User: The target is an AraC family transcriptional regulator from a Synechococcus species.

Target sequence: MDDLGRTIFSSRSSISQSCREQVGIGPMALLKQIRLQQVHHALRHREKRQLLACDTVQEVANHFGFHSRNHFARDYRNLFGEAPRQTLARSAA

Starting nanobody, numbered sequentially along the chain: QVQLVESGGGLVQAEGSLRLSCLVSGDSISDYSLGWYRQAPGKQREFVARISSRGRTLYADSVRGRFTISKDNSKKTLYLQMGSLQPEDTAVYYCRLSGWKIYWGQGTQVTVSS

Computed backbone of the complex, before any changes:
């Protein structure tokens, strides 16, 4: 549900400032990290992909709100040290 | 270039059935996830059903058992068979084609009278 039309209400400076103080990054960057972790989990776990009705890297990424191939691929590799297809391939083996 | 055109909407009595179609032009649909969404007046657009590139389906709880999503890759067409329709199913129904880029149709009105 939340991947399809979820609107993350972008709050102003007060929420951004508190998030930086507590977590060390802004709230939008934190949200992106959480979504990348959700993608990584789903790519590793076939049962999760089946429940989400997703089969491919693109479908999983799209489910969690990623709509730019190049930005997603870069951000994913930066966070996990491998390409999304490599994560997926390990779960199929 | 990719265009989605919905059809099959209309006025139907409660407990009736409708079949919606969404014709995709400008690309193949076989590598995309496709879905149906709806928006009732004054409400946010909500998920109805999705079919993955390999044919796995997912339904919103409110429509499970009453609606069936399907597709025909050769005809580049997505379908929604809607049965046991109720007044709360009244909405504009949109098809969505989800690749790295997302495409929406213009919507088709479904009105279910009591």
């Amino acid at each position: 549900m939340d991947d399809l039309g979820r609107t993350i209400f972008s709050s102003r400076s007060s929420i951004s400032q508190s998030c930086r103080e507590q977590v060390g990054i802004g709230p939008m960057a934190l949200l992106k990290q959480i979504r990348l972790q959700q993608v990584h989990h789903a790519l590793r776990h076939r049962e999760k992909r089946q429940l989400l009705a997703c089969d491919t890297v693109q479908e999983v990424a799209n489910h969690f709100g990623f709509h730019s191939r190049n930005h997603f691929a870069r951000d994913y590799r930066n966070l996990f040290g491998e390409a999304p297809r490599q994560t997926l391939a390990r779960s199929a083996a | 270039q990719v265009q989605l055109v919905e059809s099959g909407g209309g006025l139907v009595q409660a407990e009736g059935s409708l079949r919606l179609s969404c014709l995709v032009s400008g690309d193949s649909i076989s590598d995309y996830s496709l879905g149906w969404y709806r928006q009732a007046p004054g409400k946010q657009r909500e998920f109805v059903a999705r079919i993955s590139s390999r044919g796995r389906t997912l339904y919103a709880d409110s429509v499970r058992g009453r609606f069936t999503i399907s597709k025909d890759n050769s005809k580049k067409t997505l379908y929604l068979q809607m049965g046991s329709l109720q007044p709360e199913d009244t909405a504009v129904y949109y098809c969505r084609l989800s690749g790295w880029k997302i495409y929406w149709g213009q919507g088709t009105q479904v009105t279910v009278s009591s």

All structures and binding outcomes here come from computation, not measurement.

In the first trial, what does Ser33Leu do in the binder's CDR1?

Expert: Ser33Leu is expected to leave affinity about the same. Leucine rests against the target's Glu59 just as serine does, and the binder's Trp100 picks up a contact with target His67. Neither brings a clear benefit, so the parent sequence keeps serine.

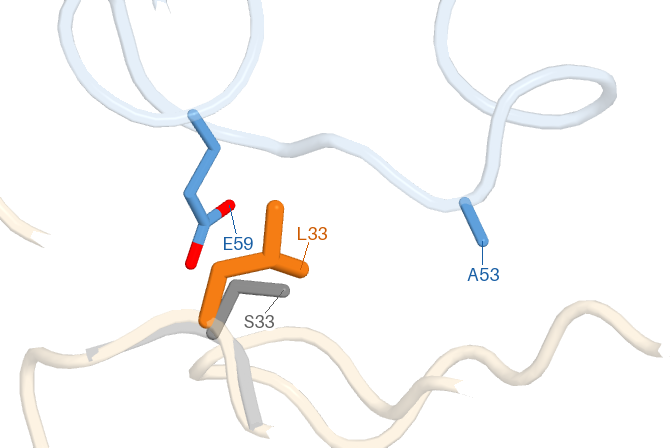
Ser33Leu near target Ala53 and Glu59, with the old side chain in gray, the new one in orange and target residues in blue. The close-ups each come from a single predicted structure, whose polar contacts are dashed; the discussion ignores those that don't recur across predictions.

User: What about Arg50Leu in CDR2?

Expert: Arg50Leu is expected to reduce affinity. Arginine hydrogen-bonds to the target's His63 and the backbone of its Leu52. A leucine side chain can make neither bond, which may explain why this variant cannot be placed reliably. Arginine stays.

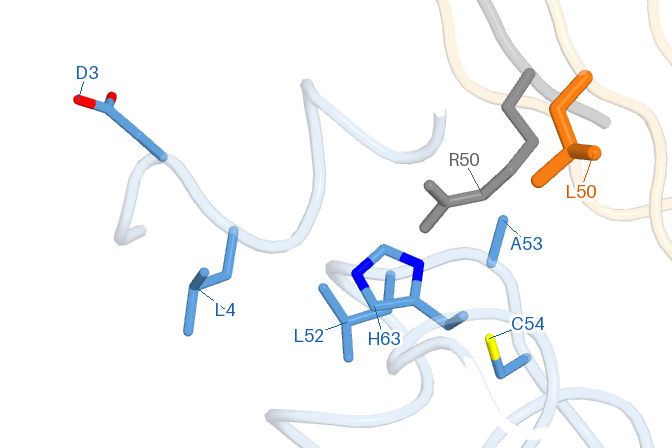
Arg50Leu with target residues including Leu52, Ala53 and His63.

User: How does Ser52Glu fare in the same loop?

Expert: The Ser52Glu variant is expected to be a much weaker binder. Serine hydrogen-bonds to target Asp55, whereas the variant's position is uncertain. Glutamate probably removes that bond while bringing a longer, negative side chain toward an acidic residue.

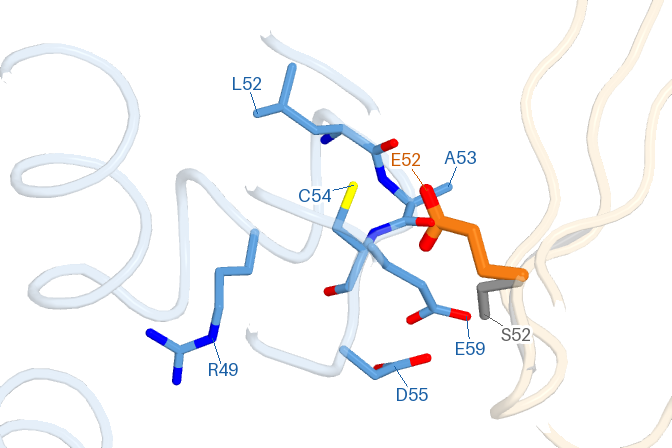
Ser52Glu laid onto the parent sequence's pose, near target Ala53, Asp55 and Glu59.

User: What happens with Gly99Val in CDR3?

Expert: This substitution is expected to lower affinity. Glycine only grazes the target's Gln58 and Asn62, and valine yields no dependable model of the complex. Its branched side chain may crowd the site or strain the loop.

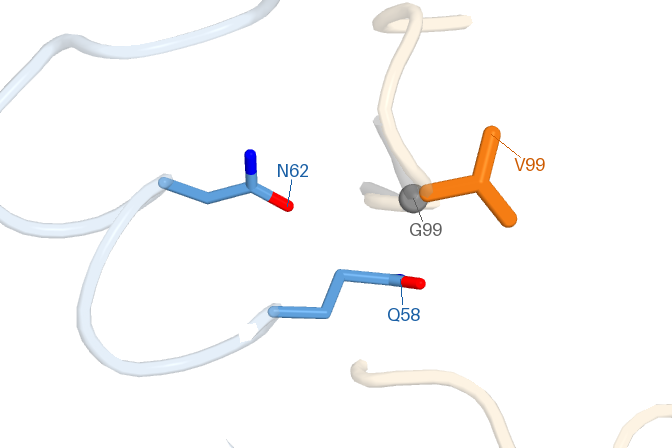
Gly99Val beside target Gln58 and Asn62.

User: And Leu58Glu in the binder's CDR2?

Expert: A weaker binder is expected from Leu58Glu. Leucine lightly brushes the target's Leu51, Leu52 and Ala53. The variant's contacts are uncertain, but a charged group is plausibly a poor neighbor for this nonpolar patch.

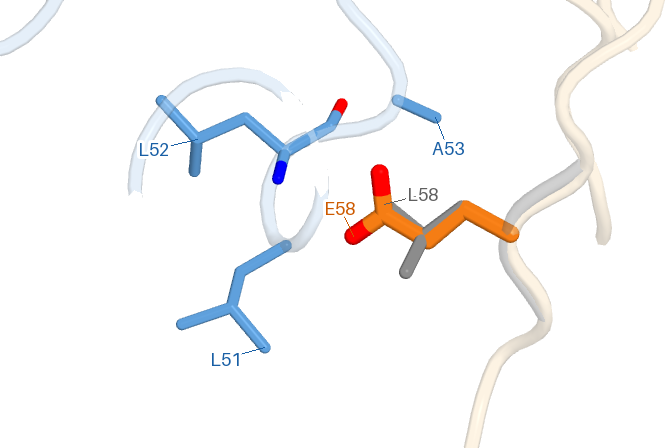
Leu58Glu overlaid on the parent sequence's pose, beside target Leu51, Leu52 and Ala53.

User: What does Gly99Ala do in CDR3?

Expert: Gly99Ala is expected to enhance affinity, and it enters the parent sequence. Where glycine makes only glancing contact, alanine's backbone hydrogen-bonds to target Gln58. The neighboring binder residue Trp100 also gains contacts with target Phe66 and His67. A methyl group may steady the loop without requiring the room that valine does.

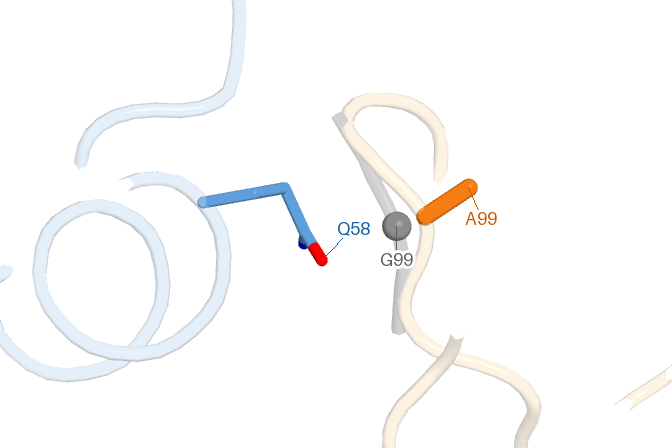
Gly99Ala next to target Gln58.

User: How does the binder respond to Trp100Tyr?

Expert: Affinity is expected to fall sharply with Trp100Tyr. Tryptophan lies against the target's Gln58, Ala61, Phe66, His67, Ser68, Arg69 and Phe72. With tyrosine, the prediction settles on no trustworthy arrangement. Although still aromatic, its smaller ring probably cannot cover the same surface, and tryptophan is retained.

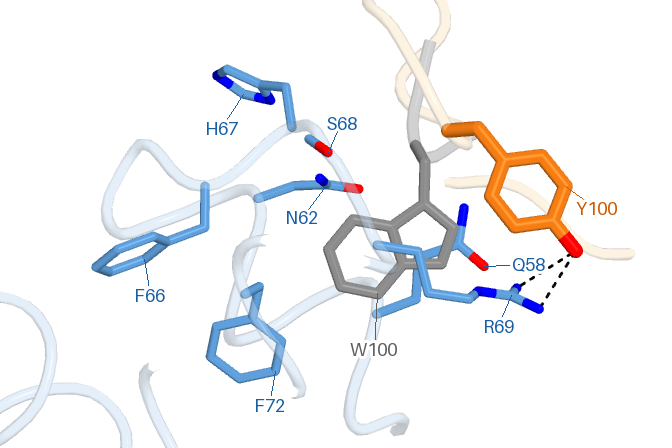
Trp100Tyr among target Gln58, Asn62, Phe66, His67, Ser68, Arg69 and Phe72.

User: What comes of Leu58Trp in CDR2?

Expert: Leu58Trp is expected to make a far weaker binder. Leucine's light touch on target Leu51, Leu52 and Ala53 gives way to an uncertain placement. Tryptophan may be too bulky here. Together with the glutamate trial, this suggests that a moderately sized nonpolar residue suits the position.

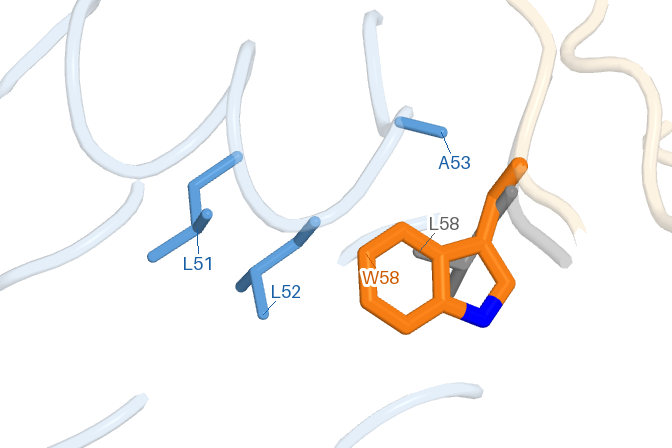
Leu58Trp alongside target Leu51, Leu52 and Ala53.

User: What about Arg56Asn, also in CDR2?

Expert: Little change in affinity is expected from Arg56Asn. Arginine forms a salt bridge with the target's Asp55 and touches its Gln50 and Ala53, but also sits near its positively charged Arg46. Asparagine keeps the Ala53 contact and hydrogen-bonds to Asp55. That bond and relief from repulsion may offset the lost salt bridge. The parent sequence is unchanged.

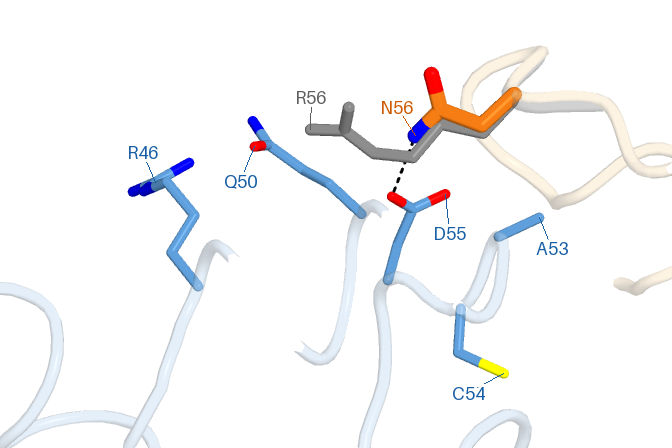
Arg56Asn with target Arg46, Gln50, Ala53 and Asp55.

User: And Arg56Lys?

Expert: The lysine variant is expected to bind about as well as the parent sequence. It preserves the salt bridge to target Asp55 and the contacts with target Gln50 and Ala53, without the close approach to target Arg46. Arginine stays, though the position seems to accept several polar partners for Asp55.

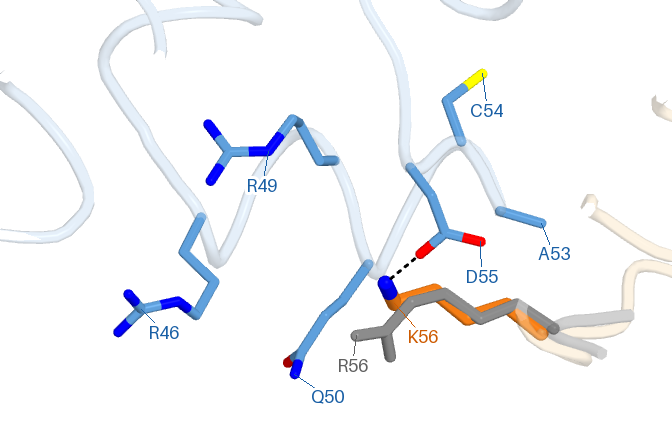
Arg56Lys near target Arg46, Gln50, Ala53 and Asp55.

User: How does Ser98Thr fare in CDR3?

Expert: Ser98Thr is expected to reduce affinity. Serine's backbone hydrogen-bonds to target Gln58, while threonine instead leans against target Asn62. The binder's Ala99 also loses its bond to Gln58, although Trp100 gains bonds to that residue. The added branch may rearrange the loop unfavorably, but these mixed changes do not establish a cause.

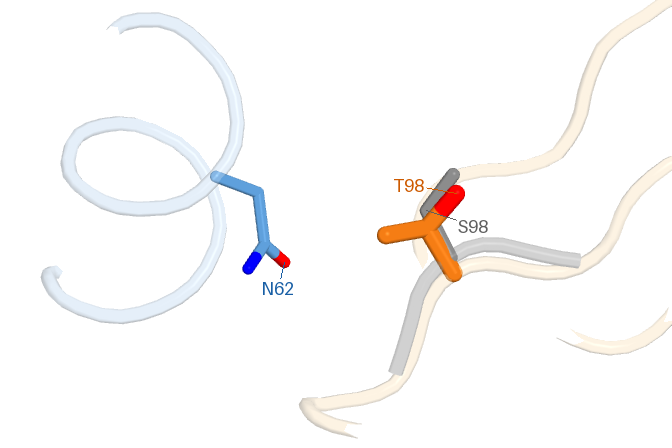
Ser98Thr beside target Asn62.

User: What is the outcome of Ser52His in CDR2?

Expert: A large reduction in affinity is expected with Ser52His. Serine's hydrogen bond to target Asp55 is again at stake, and the variant has no reliable docked position. Histidine can form hydrogen bonds and is not negative, so this trial and Ser52Glu together suggest that small size matters here.

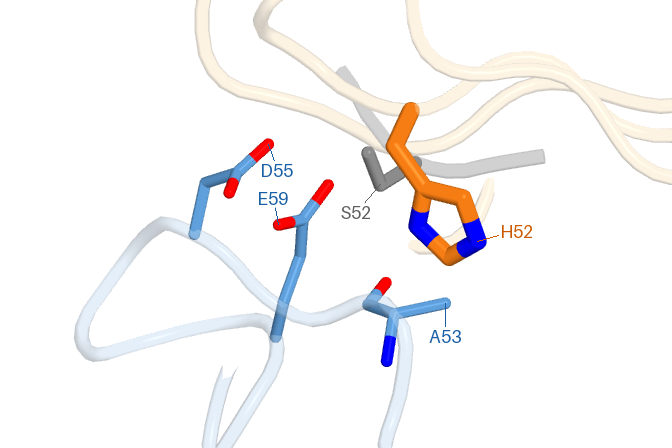
Ser52His with target Ala53, Asp55 and Glu59.

User: What does Ile102Leu do in CDR3?

Expert: Ile102Leu is expected to give a stronger binder, and it joins Gly99Ala in the parent sequence. Both isomers sit against target His67, and the binder's Ala99 actually loses its backbone bond to target Gln58. The contacts do not explain the gain, though leucine's shape may simply fit better.

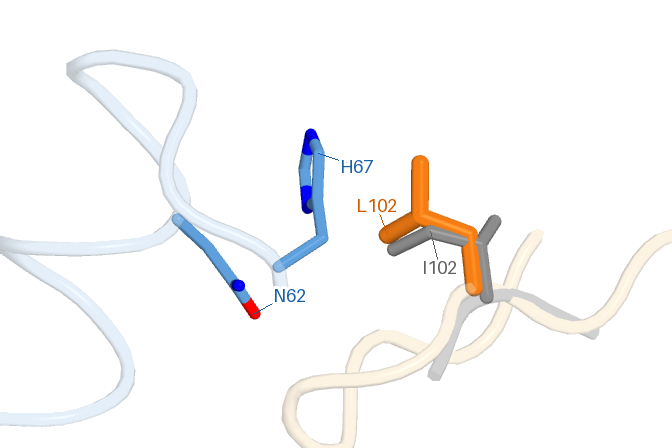
Ile102Leu near target Asn62 and His67.

User: What happens with Ser98Arg in that loop?

Expert: Ser98Arg is expected to reduce affinity greatly. Serine has its backbone bond to target Gln58, but the arginine variant is too uncertainly placed to assign contacts. Its length, its positive charge or both may be unsuitable here.

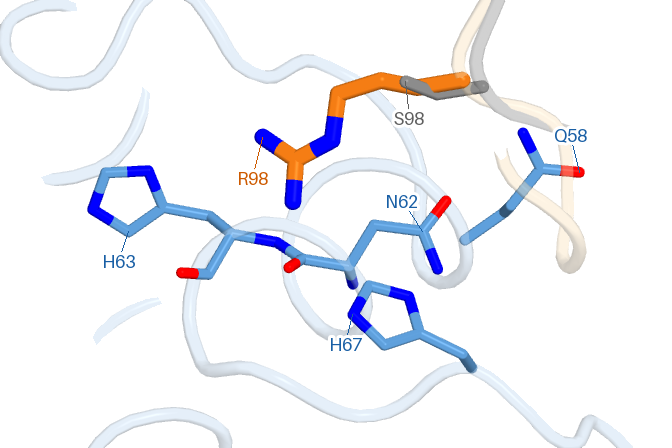
Ser98Arg among target Gln58, Asn62, His63 and His67.

User: And Ser33Asp in CDR1?

Expert: This variant is expected to be a much weaker binder. Aspartate still touches target Glu59, but now two negative charges sit together. Because the larger, neutral leucine is tolerated in an earlier trial, repulsion is the likely cause. Elsewhere, binder Arg50 trades its hydrogen bond with target His63 for one to the backbone of target Ala53, and binder Ser98 gains one to target Asn62.

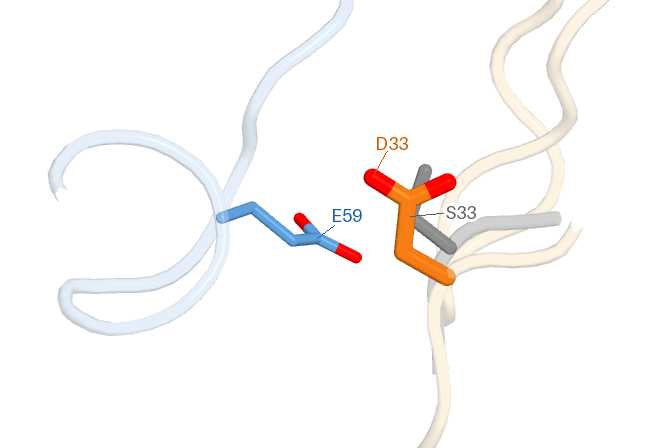
Ser33Asp next to target Glu59.

User: How does Ser98Glu turn out in CDR3?

Expert: Ser98Glu is expected to enhance affinity and is carried into the parent sequence. The backbone bond to target Gln58 persists, binder Tyr32 gains a contact with that same residue, and binder Ser33 now hydrogen-bonds to target Glu59. Binder Arg50 switches from His63 to the Ala53 backbone on the target, as it does with Ser33Asp, so that switch alone is unlikely to decide the outcome.

Glutamate shows no salt bridge, so its benefit may be indirect. Lacking both threonine's branch near the backbone and arginine's positive charge, it may let the loops settle more favorably.

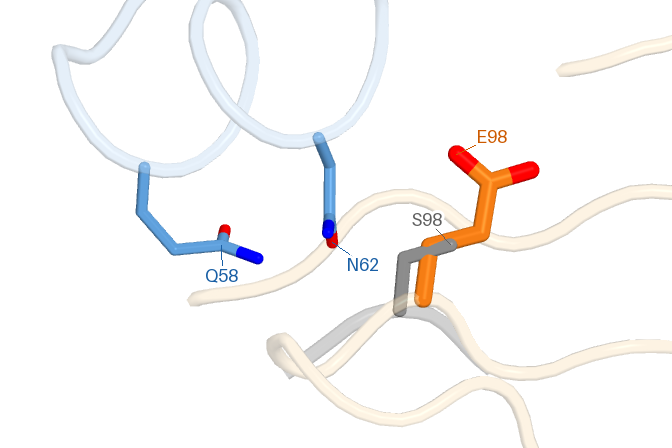
Ser98Glu beside target Gln58 and Asn62.

User: Which design is best overall?

Expert: The design carrying Ser98Glu, Gly99Ala and Ile102Leu, all in CDR3, comes out on top. It is expected to be a much stronger binder than the starting nanobody, and its interface is predicted with confidence.

Final sequence: QVQLVESGGGLVQAEGSLRLSCLVSGDSISDYSLGWYRQAPGKQREFVARISSRGRTLYADSVRGRFTISKDNSKKTLYLQMGSLQPEDTAVYYCRLEAWKLYWGQGTQVTVSS

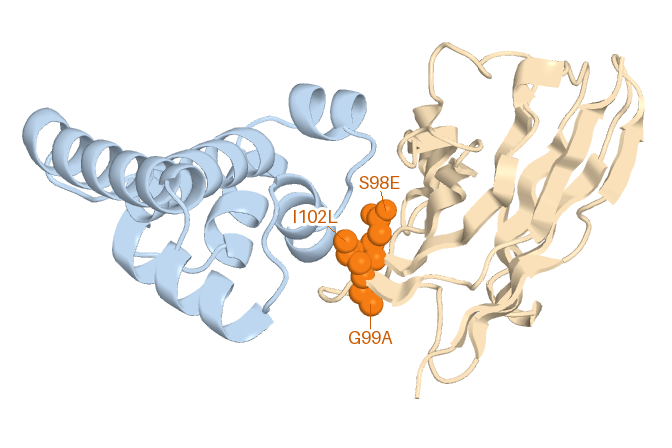
The whole final complex, with the target in pale blue, the binder in pale orange and the side chains from Ser98Glu, Gly99Ala and Ile102Leu as orange spheres.

User: What does this target want from a binder?

Expert: The predictions favor a large aromatic anchor in CDR3, with Trp100 spread across the target's Gln58, Ala61, Phe66 through Arg69, and Phe72. Around it, they prefer glutamate at binder position 98, a small alanine at 99, and leucine at 102 against target His67.

In the other loops they favor polar partners for the target's acidic residues and backbone. The binder's small Ser52 bonds to target Asp55, while Ser33 and the unvaried Ser53 bond to target Glu59. Binder Arg50 reaches the backbone of target Leu52 and Ala53, with binder Leu58 preferred nearby. Binder position 56 is more permissive, engaging Asp55 through arginine, lysine or asparagine.

On the binder, the predictions argue against a negative charge at 33, leucine at 50, larger side chains at 52, and glutamate or tryptophan at 58. In CDR3, they disfavor threonine or arginine at 98, valine at 99, and shrinking Trp100 to tyrosine.